# A minibinder against a Streptomyces helix-turn-helix protein

The starting design was a 64-residue minibinder with three helices, the first two of which lay against a helix-turn-helix domain-containing protein from Streptomyces, or possibly one domain of it. All structures here were modelled, and every verdict on binding was a prediction from those models, not a measurement.

Target sequence: MSIPSPADLARRPAPKPPTRPARPASTAASKADSRPPLPVRPRLSAEEAIAPGKLTNKEHFRKTYLFGMRVSRMHPNARLVGHDLMWRAAHATGRIAVNQQPSVETLAASTGLTTGQVNVALNTLHTRGWLQYRVLQEGKRAGTRVMSLAIPAAVLEHIRSLHSEKAPDRRAR

Starting binder: SDEERKLQIEFNAFLIMAGLKADKDPEFRELYDKYEKLYKAGEVDPEKMKKFVKKYEELYNRKQ

In silico complex, binder last:
Amino acid sequence: MSIPSPADLARRPAPKPPTRPARPASTAASKADSRPPLPVRPRLSAEEAIAPGKLTNKEHFRKTYLFGMRVSRMHPNARLVGHDLMWRAAHATGRIAVNQQPSVETLAASTGLTTGQVNVALNTLHTRGWLQYRVLQEGKRAGTRVMSLAIPAAVLEHIRSLHSEKAPDRRAR
Amino acid sequence: SDEERKLQIEFNAFLIMAGLKADKDPEFRELYDKYEKLYKAGEVDPEKMKKFVKKYEELYNRKQ
């Protein structure tokens, strides 16, 4: 059970924050008297889609993260490692305390995966926006990368759309 | 390089969005499954990444 991982060397800095351009969406067509048909495009740019989504105060980070994992179609190893990381993280923010940062060896032990499989899983989580790294700036451990969790904005938008489909307007009173 | 970085970001976004849509749309599912086969074979290169991004955009636009 070895996983080739030529891609886990390509770690990247955090993507740029998403922007909200004033794009003509399909709803613009409902007002058009003589407007041309709008081209259909993704609402988020590629950079915006991967960047951390912003939850409202009605959304719970841990619940949303785990549901997002469930619908993501990521490799099972990546989802398993993501679940283990979420267990360690603050439920409201996805932050993992510096003194609670797991090693690859710790993750391997807790998931039953090899260290190679864990490294591949961490790379998948990072490249798809489920895992963020920052570098400590101060203290004895300056220069060390620490992990925190994020929900990619595209995933958050997808989850919101699913909730709208299952919660018809009759709930509004 | 900036071009390689931009392509990688576009491809990562493709992976997210096609993966989310694959459950309910057989065309996005087929596209995502094709990616998985190539990934397992170690055959995903920049030219294939460009093709996946282009095909995703074509499917997305057609389904609006």

Helix 1 supplied mostly nonpolar contacts. Its Ile9, Ala13 and Ile16 covered a target patch formed by Ala46, Glu47 and Ile50, while its Leu20 nestled among target Val71, Val155 and His158. Helix 2 faced a more basic surface, where binder Tyr32 linked target Arg73 and Arg128, and binder Asp33 formed a salt bridge with Arg73. Each trial altered the best design so far, called the parent.

## 1. Gly19→Ser

Binder Gly19, in helix 1, only grazed target Val71, Ser72 and Arg73. Its replacement with serine was flagged for a large predicted loss of affinity. Ser19 hydrogen-bonded to the Ser72 backbone and pressed against Arg73, but despite other new contacts, the binder lost its links from Leu20 to Val71, Tyr32 to Arg128 and Asp33 to Arg73. Even a small side chain probably crowded this close approach.

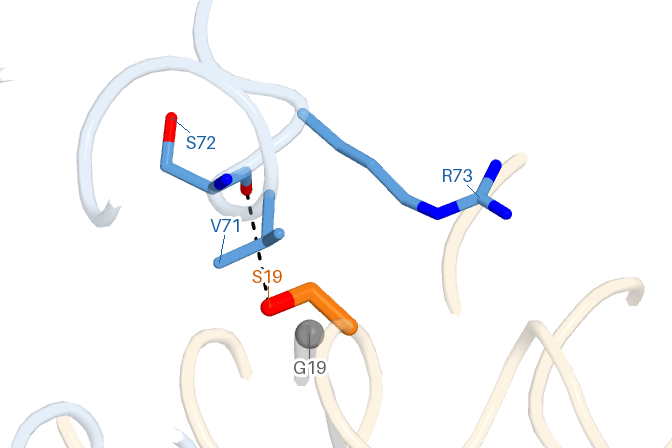
Gly19→Ser beside target Val71, Ser72 and Arg73, with the old residue gray, the new one orange and the target's residues blue. These views use one predicted model apiece and draw its polar contacts as dashes; some don't hold up in repeat predictions, and the text doesn't count them.

## 2. Lys40→His

Binder Lys40, in helix 2, had no lasting contact with the target. The histidine form was predicted to perform better than the parent. His40 rested against target His75, and binder Glu36 gained a hydrogen bond to the His75 backbone and a salt bridge with target Arg128, although binder Tyr32 lost its bond to that arginine. A compact, largely neutral ring may have suited this basic surface better than lysine did. The replacement was carried forward.

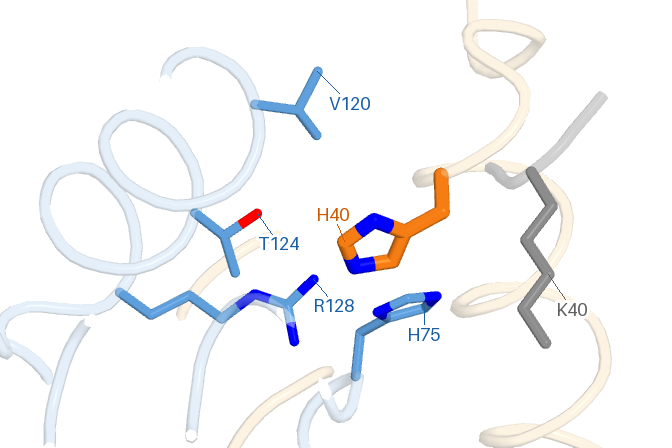
Lys40→His near target His75, Val120, Thr124 and Arg128, with the old binder laid onto the new pose.

## 3. Met17→Leu

Binder Met17, in helix 1, brushed target Ala49 and Ala154. With leucine in its place, predicted binding was essentially unaffected. Leu17 settled against Ala154 and the binder shifted, but exchanging one nonpolar side chain for another apparently added little. Methionine stayed.

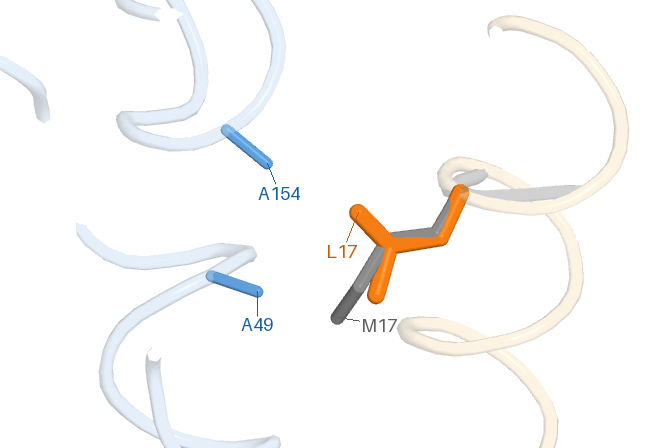
Met17→Leu near target Ala49 and Ala154, with the old binder laid onto the new pose.

## 4. Arg29→Ala and Glu36→Asp

In binder helix 2, Arg29 lay against the like-charged target Arg73, while Glu36 engaged the target's His75 backbone and Arg128. Their joint replacement was flagged for a predicted gain in affinity, and this variant became the parent.

Ala29 scarcely reached Arg73. Asp36 gave up the backbone bond but kept the salt bridge, and in the shifted complex binder Tyr32 regained its hydrogen bond to Arg128. Relief of charge repulsion and a shorter, less flexible acid were both plausible contributors, but neither replacement was tested alone.

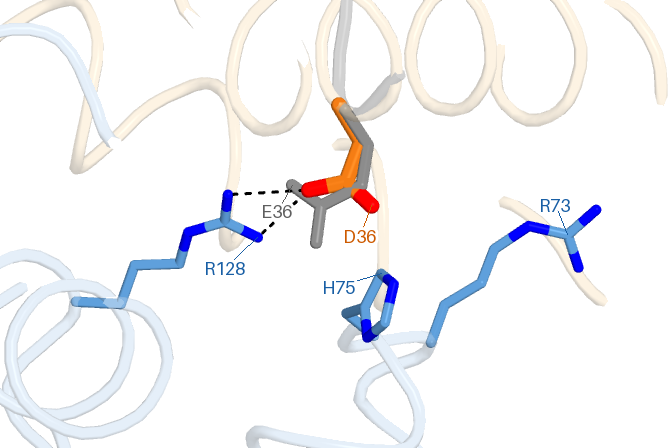
Glu36→Asp near target Arg73, His75 and Arg128, with the old binder laid onto the new pose.

## 5. Met17→Tyr and Tyr32→His

Binder Met17 skimmed target Ala49 and Ala154, while binder Tyr32 lay along target Arg73 and hydrogen-bonded to its backbone and to Arg128. The doubly replaced form was predicted to perform on a par with the parent and was not kept. Tyr17 made fuller contact with both alanines, whereas His32 stayed against Arg73 without the hydrogen bonds. A gain at one site may have offset a loss at the other.

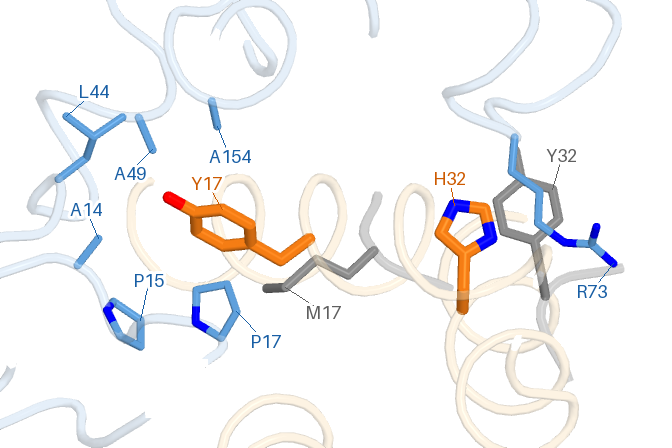
Met17→Tyr and Tyr32→His, with target residues including Ala49, Arg73 and Ala154.

## 6. Asp36→Tyr

Binder Asp36 formed a salt bridge with target Arg128. On replacement with tyrosine, predicted binding suffered greatly. The ring reached target His75, but the salt bridge vanished, as did the binder's links from Tyr32 to Arg128 and Asp33 to Arg73. Added aromatic contact seemed a poor substitute for complementary charge.

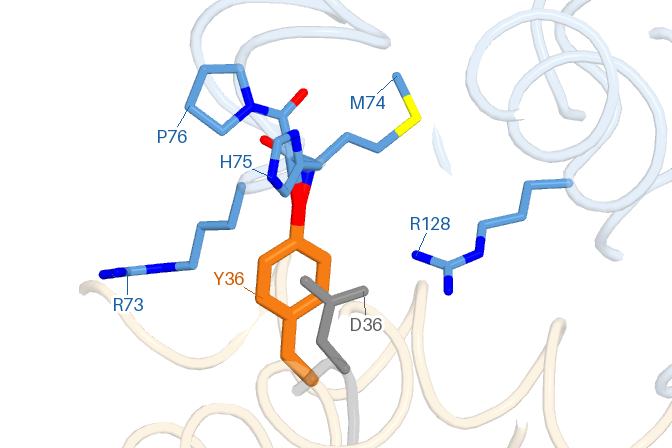
Asp36→Tyr among target Arg73, Met74, His75, Pro76 and Arg128.

## 7. Leu20→Gln and Tyr39→Phe

Binder Leu20 sat among target Val71, Val155 and His158, and Tyr39 in helix 2 touched target Thr124 and hydrogen-bonded to Asn123. The pair of replacements was flagged for a predicted loss of affinity. Gln20 bonded to the target's Ala154 backbone but left both valines, while Phe39 kept the Thr124 contact without the hydrogen bond. Lost nonpolar packing was a likely cost, though the missing hydroxyl could also have mattered.

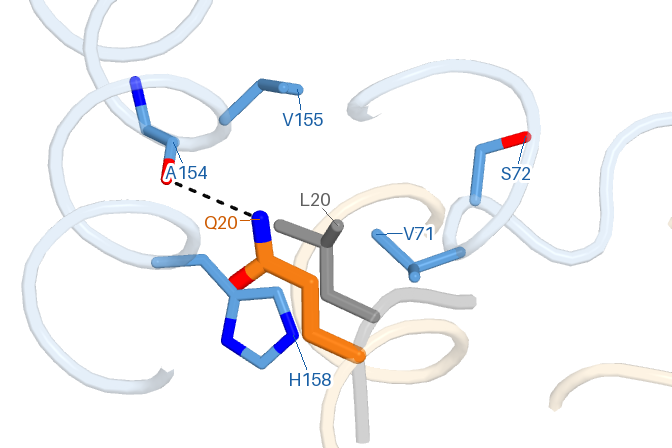
Leu20→Gln near target Val71, Ala154, Val155 and His158.

## 8. Lys24→Ile

Binder Lys24, in helix 1, paired with target Glu165. The isoleucine form was computed to perform about as well as the parent, which was retained. The binder shifted, and Ile24 found no steady partner. The salt bridge was therefore probably worth little, as is common for ion pairs open to water.

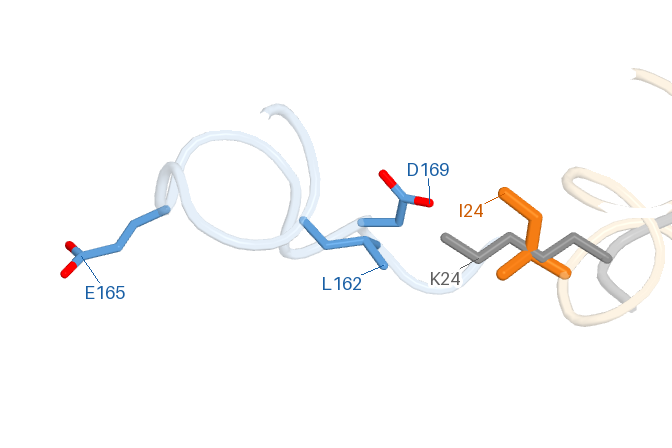
Lys24→Ile near target Leu162, Glu165 and Asp169.

## 9. Leu20→Gly and Asn61→Thr

Binder Leu20 occupied the target's Val71, Val155 and His158 site, while Asn61 in helix 3 grazed target Pro39 and Val40. With both replaced, modelled binding suffered severely. Gly20 offered only a backbone hydrogen bond to His158, and Thr61 made no lasting contact. Removing leucine was the likelier cause, since glycine cannot cover a nonpolar patch and tends to weaken helices, but the two effects were not separated.

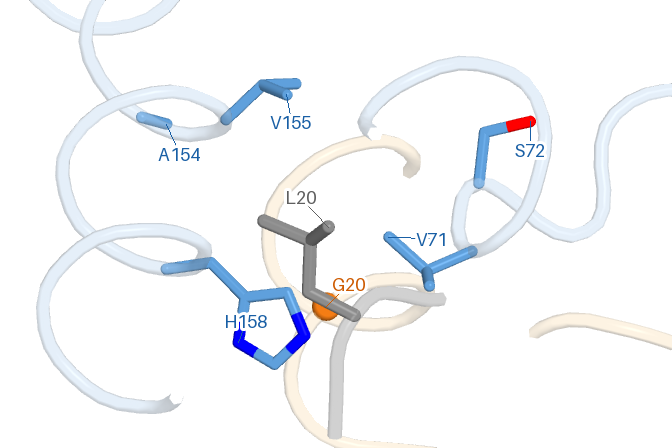
Leu20→Gly near target Val71, Val155 and His158.

## 10. Leu20→Lys and Asp33→Arg

Binder Leu20 touched target Val71, Val155 and His158, and binder Asp33 paired with target Arg73. Making both positions basic raised a flag for a large predicted loss of affinity. The complex could not be modelled reliably, so its contacts were unknown. A charge beside the valines, repulsion from Arg73, or both could have been responsible.

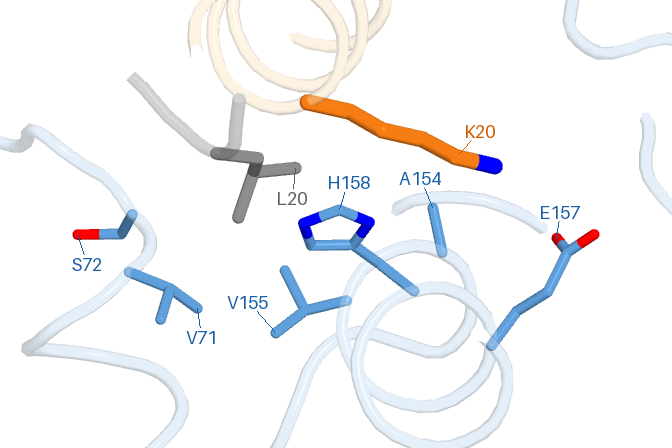
Leu20→Lys with target Val71, Val155, Glu157 and His158.

## 11. Asn61→Asp

Binder Asn61 lay at the fringe of the interface, just reaching target Pro39 and Val40. The aspartate form was predicted to match the parent and was not adopted. The binder shifted and Asp61 held no steady contact, suggesting that this part of helix 3 contributed little to recognition.

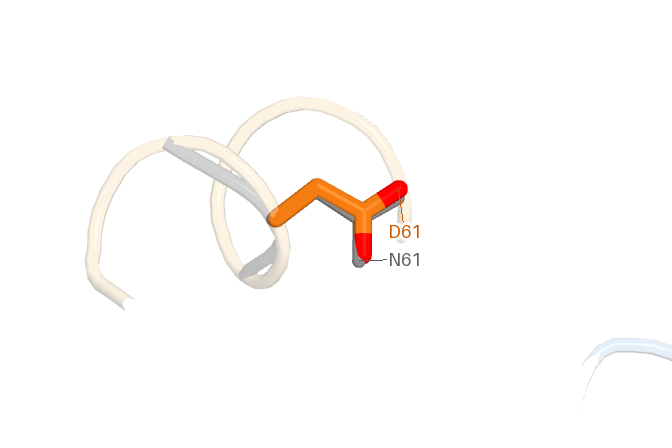
Asn61→Asp, with the old binder laid onto the new pose and no target residue near enough to draw.

## 12. Tyr32→Glu

Binder Tyr32 spanned target Arg73 and Arg128. When it became glutamate, predicted binding suffered sharply, and no dependable arrangement of the complex emerged. Although an acid might seem suited to two arginines, its charge apparently could not substitute for a ring that provided a flat surface for Arg73.

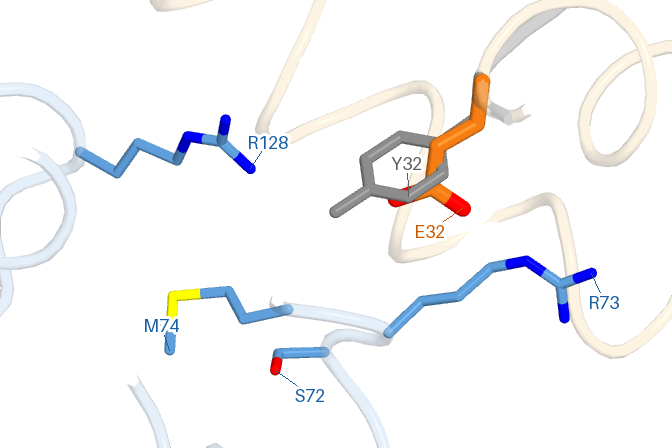
Tyr32→Glu laid onto the parent's pose, near target Ser72, Arg73, Met74 and Arg128.

## 13. Gly19→Tyr

Binder Gly19 lay close to target Val71, Ser72 and Arg73. Tyrosine here was flagged for a large loss of predicted affinity, and the binder could not be placed with confidence. Together with the serine result, this suggested that helix 1 passed too near the target to leave room for a side chain.

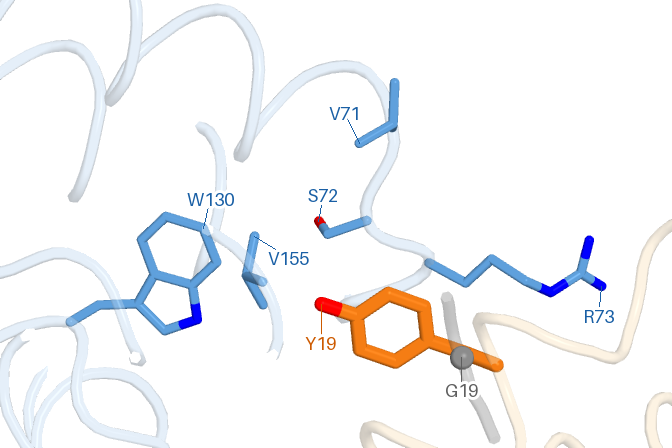
Gly19→Tyr with target Val71, Ser72, Arg73, Trp130 and Val155.

## 14. Asn12→Gln and Leu15→Ala

In binder helix 1, Asn12 touched target Thr127 and Leu15 leaned on target Arg128. The form with both replacements was expected to perform worse than the parent. Gln12 preserved the Thr127 contact, but Ala15 hardly reached Arg128. Leucine may have usefully supported the arginine's long side chain, though its role was not isolated.

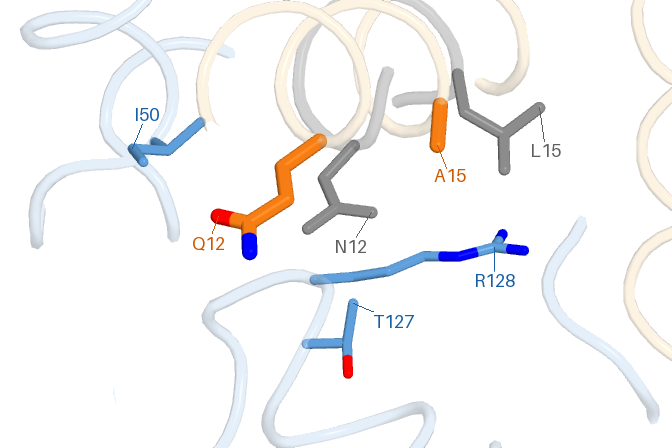
Asn12→Gln and Leu15→Ala near target Ile50, Thr127 and Arg128.

## 15. Lys24→Arg and Tyr32→Arg

Binder Lys24 paired with target Glu165, and binder Tyr32 engaged target Arg73 and Arg128. With arginine at both positions, computed binding suffered. Arg24 maintained the salt bridge, while Arg32 kept the Arg73 contacts but lost the hydrogen bond to Arg128. Positive charge between the target arginines seemed the likelier liability of the two changes.

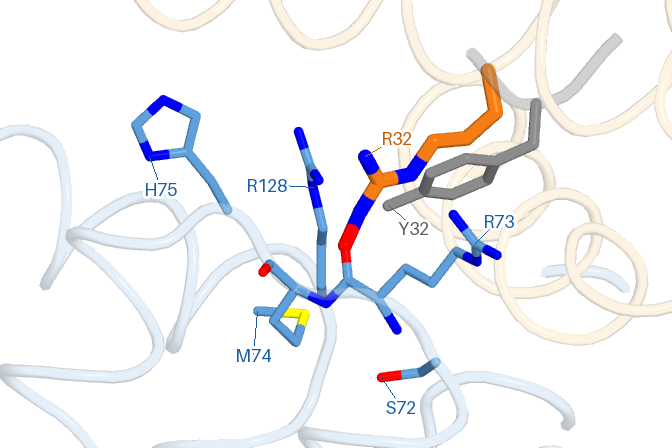
Tyr32→Arg near target Arg73, His75 and Arg128.

## 16. Asn12→Met and Leu20→Asn

Binder Asn12 rested on target Thr127, and binder Leu20 on target Val71, Val155 and His158. These replacements were flagged for a steep predicted fall in affinity. Met12 still touched Thr127. Asn20 hydrogen-bonded to the target's Ala154 backbone and His158 but abandoned the valines. As with glutamine, polar bonds appeared not to repay lost nonpolar contact, although Met12 may have shared the cost.

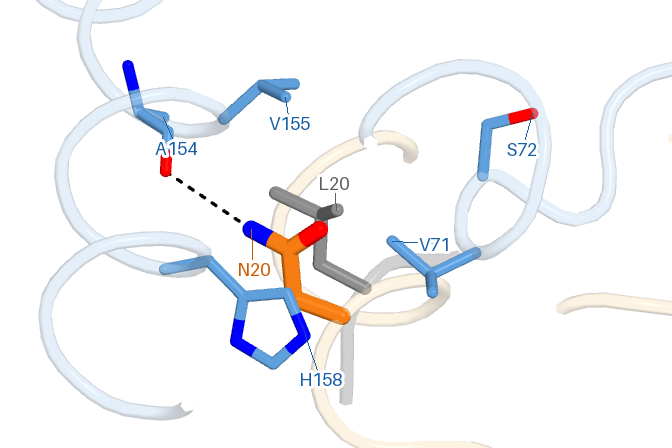
Leu20→Asn near target Val71, Ala154, Val155 and His158.

## 17. Asp36→Gly

Binder Asp36 balanced the charge of target Arg128. The glycine form was predicted to perform far worse than the parent. Gly36 had no steady partner, the binder shifted, and its Asp33 again parted from target Arg73. Since both a bulky and a minimal replacement fared badly, the missing carboxylate was probably the common cause.

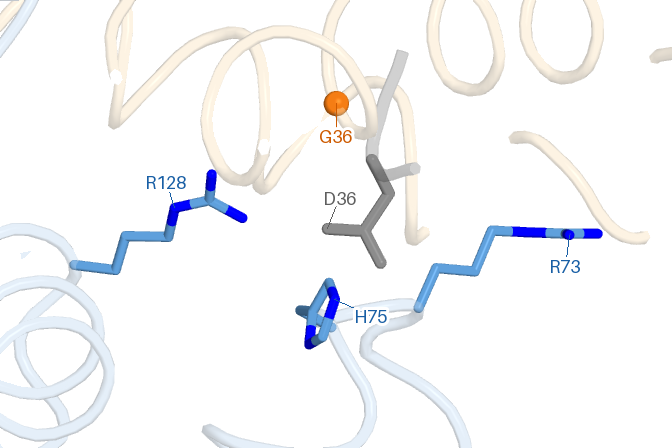
Asp36→Gly near target Arg73, His75 and Arg128.

## 18. Tyr39→Asp

Binder Tyr39 hydrogen-bonded to target Asn123 and lay against Thr124. With aspartate there, predicted binding was little changed, and tyrosine stayed. Asp39 formed a salt bridge with target Arg128, while binder His40 left Thr124 for target Val120 and gained a hydrogen bond to His75. The new interactions may have roughly balanced those surrendered.

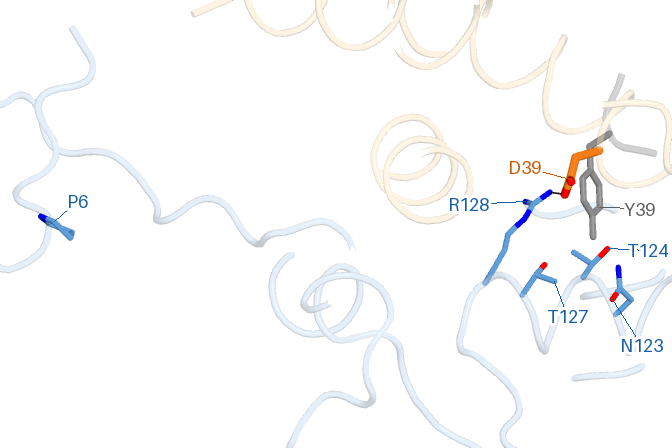
Tyr39→Asp near target Asn123, Thr124, Thr127 and Arg128.

## The final design and what the target wanted

The best design came from trial 4 and carried Arg29→Ala, Glu36→Asp and Lys40→His. It was predicted to bind far better than the starting design, and its interface was modelled with confidence.

Final binder: SDEERKLQIEFNAFLIMAGLKADKDPEFAELYDKYDKLYHAGEVDPEKMKKFVKKYEELYNRKQ

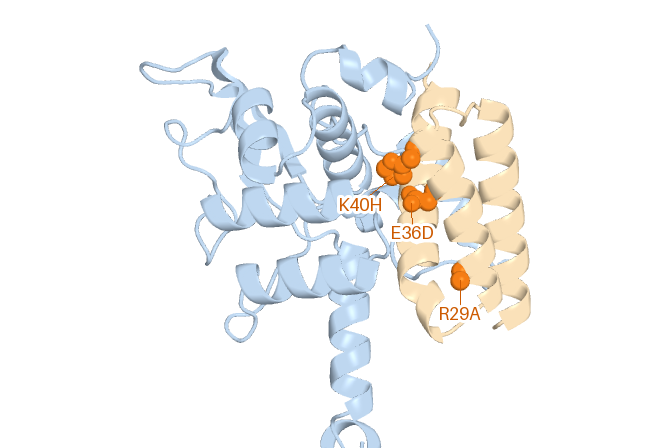
The final complex, with the target pale blue, the binder pale orange and side chains that differ from the start as orange spheres.

On binder helix 1, the predictions favored glycine at position 19, beside target residues 71 to 73, and nonpolar leucine at 20, against target Val71, Val155 and His158. Every variant lacking Leu20 fared worse, though each carried a second replacement. More tentatively, they favored Leu15 against target Arg128.

On helix 2, they favored side chains that complemented the target's arginines: a ring at 32, an acid at 36 for Arg128, and probably an acid at 33 for Arg73. Histidine was preferred to lysine at 40, beside target His75, and alanine at 29 was favored in combination with Asp36. Binder positions 17, 24, 39 and 61 each tolerated a single replacement without gain.

The changes to avoid, by these predictions, were a side chain at 19, a polar residue or glycine at 20, loss of the ring at 32 or the acid at 36, and positive charge facing target Arg73 and Arg128.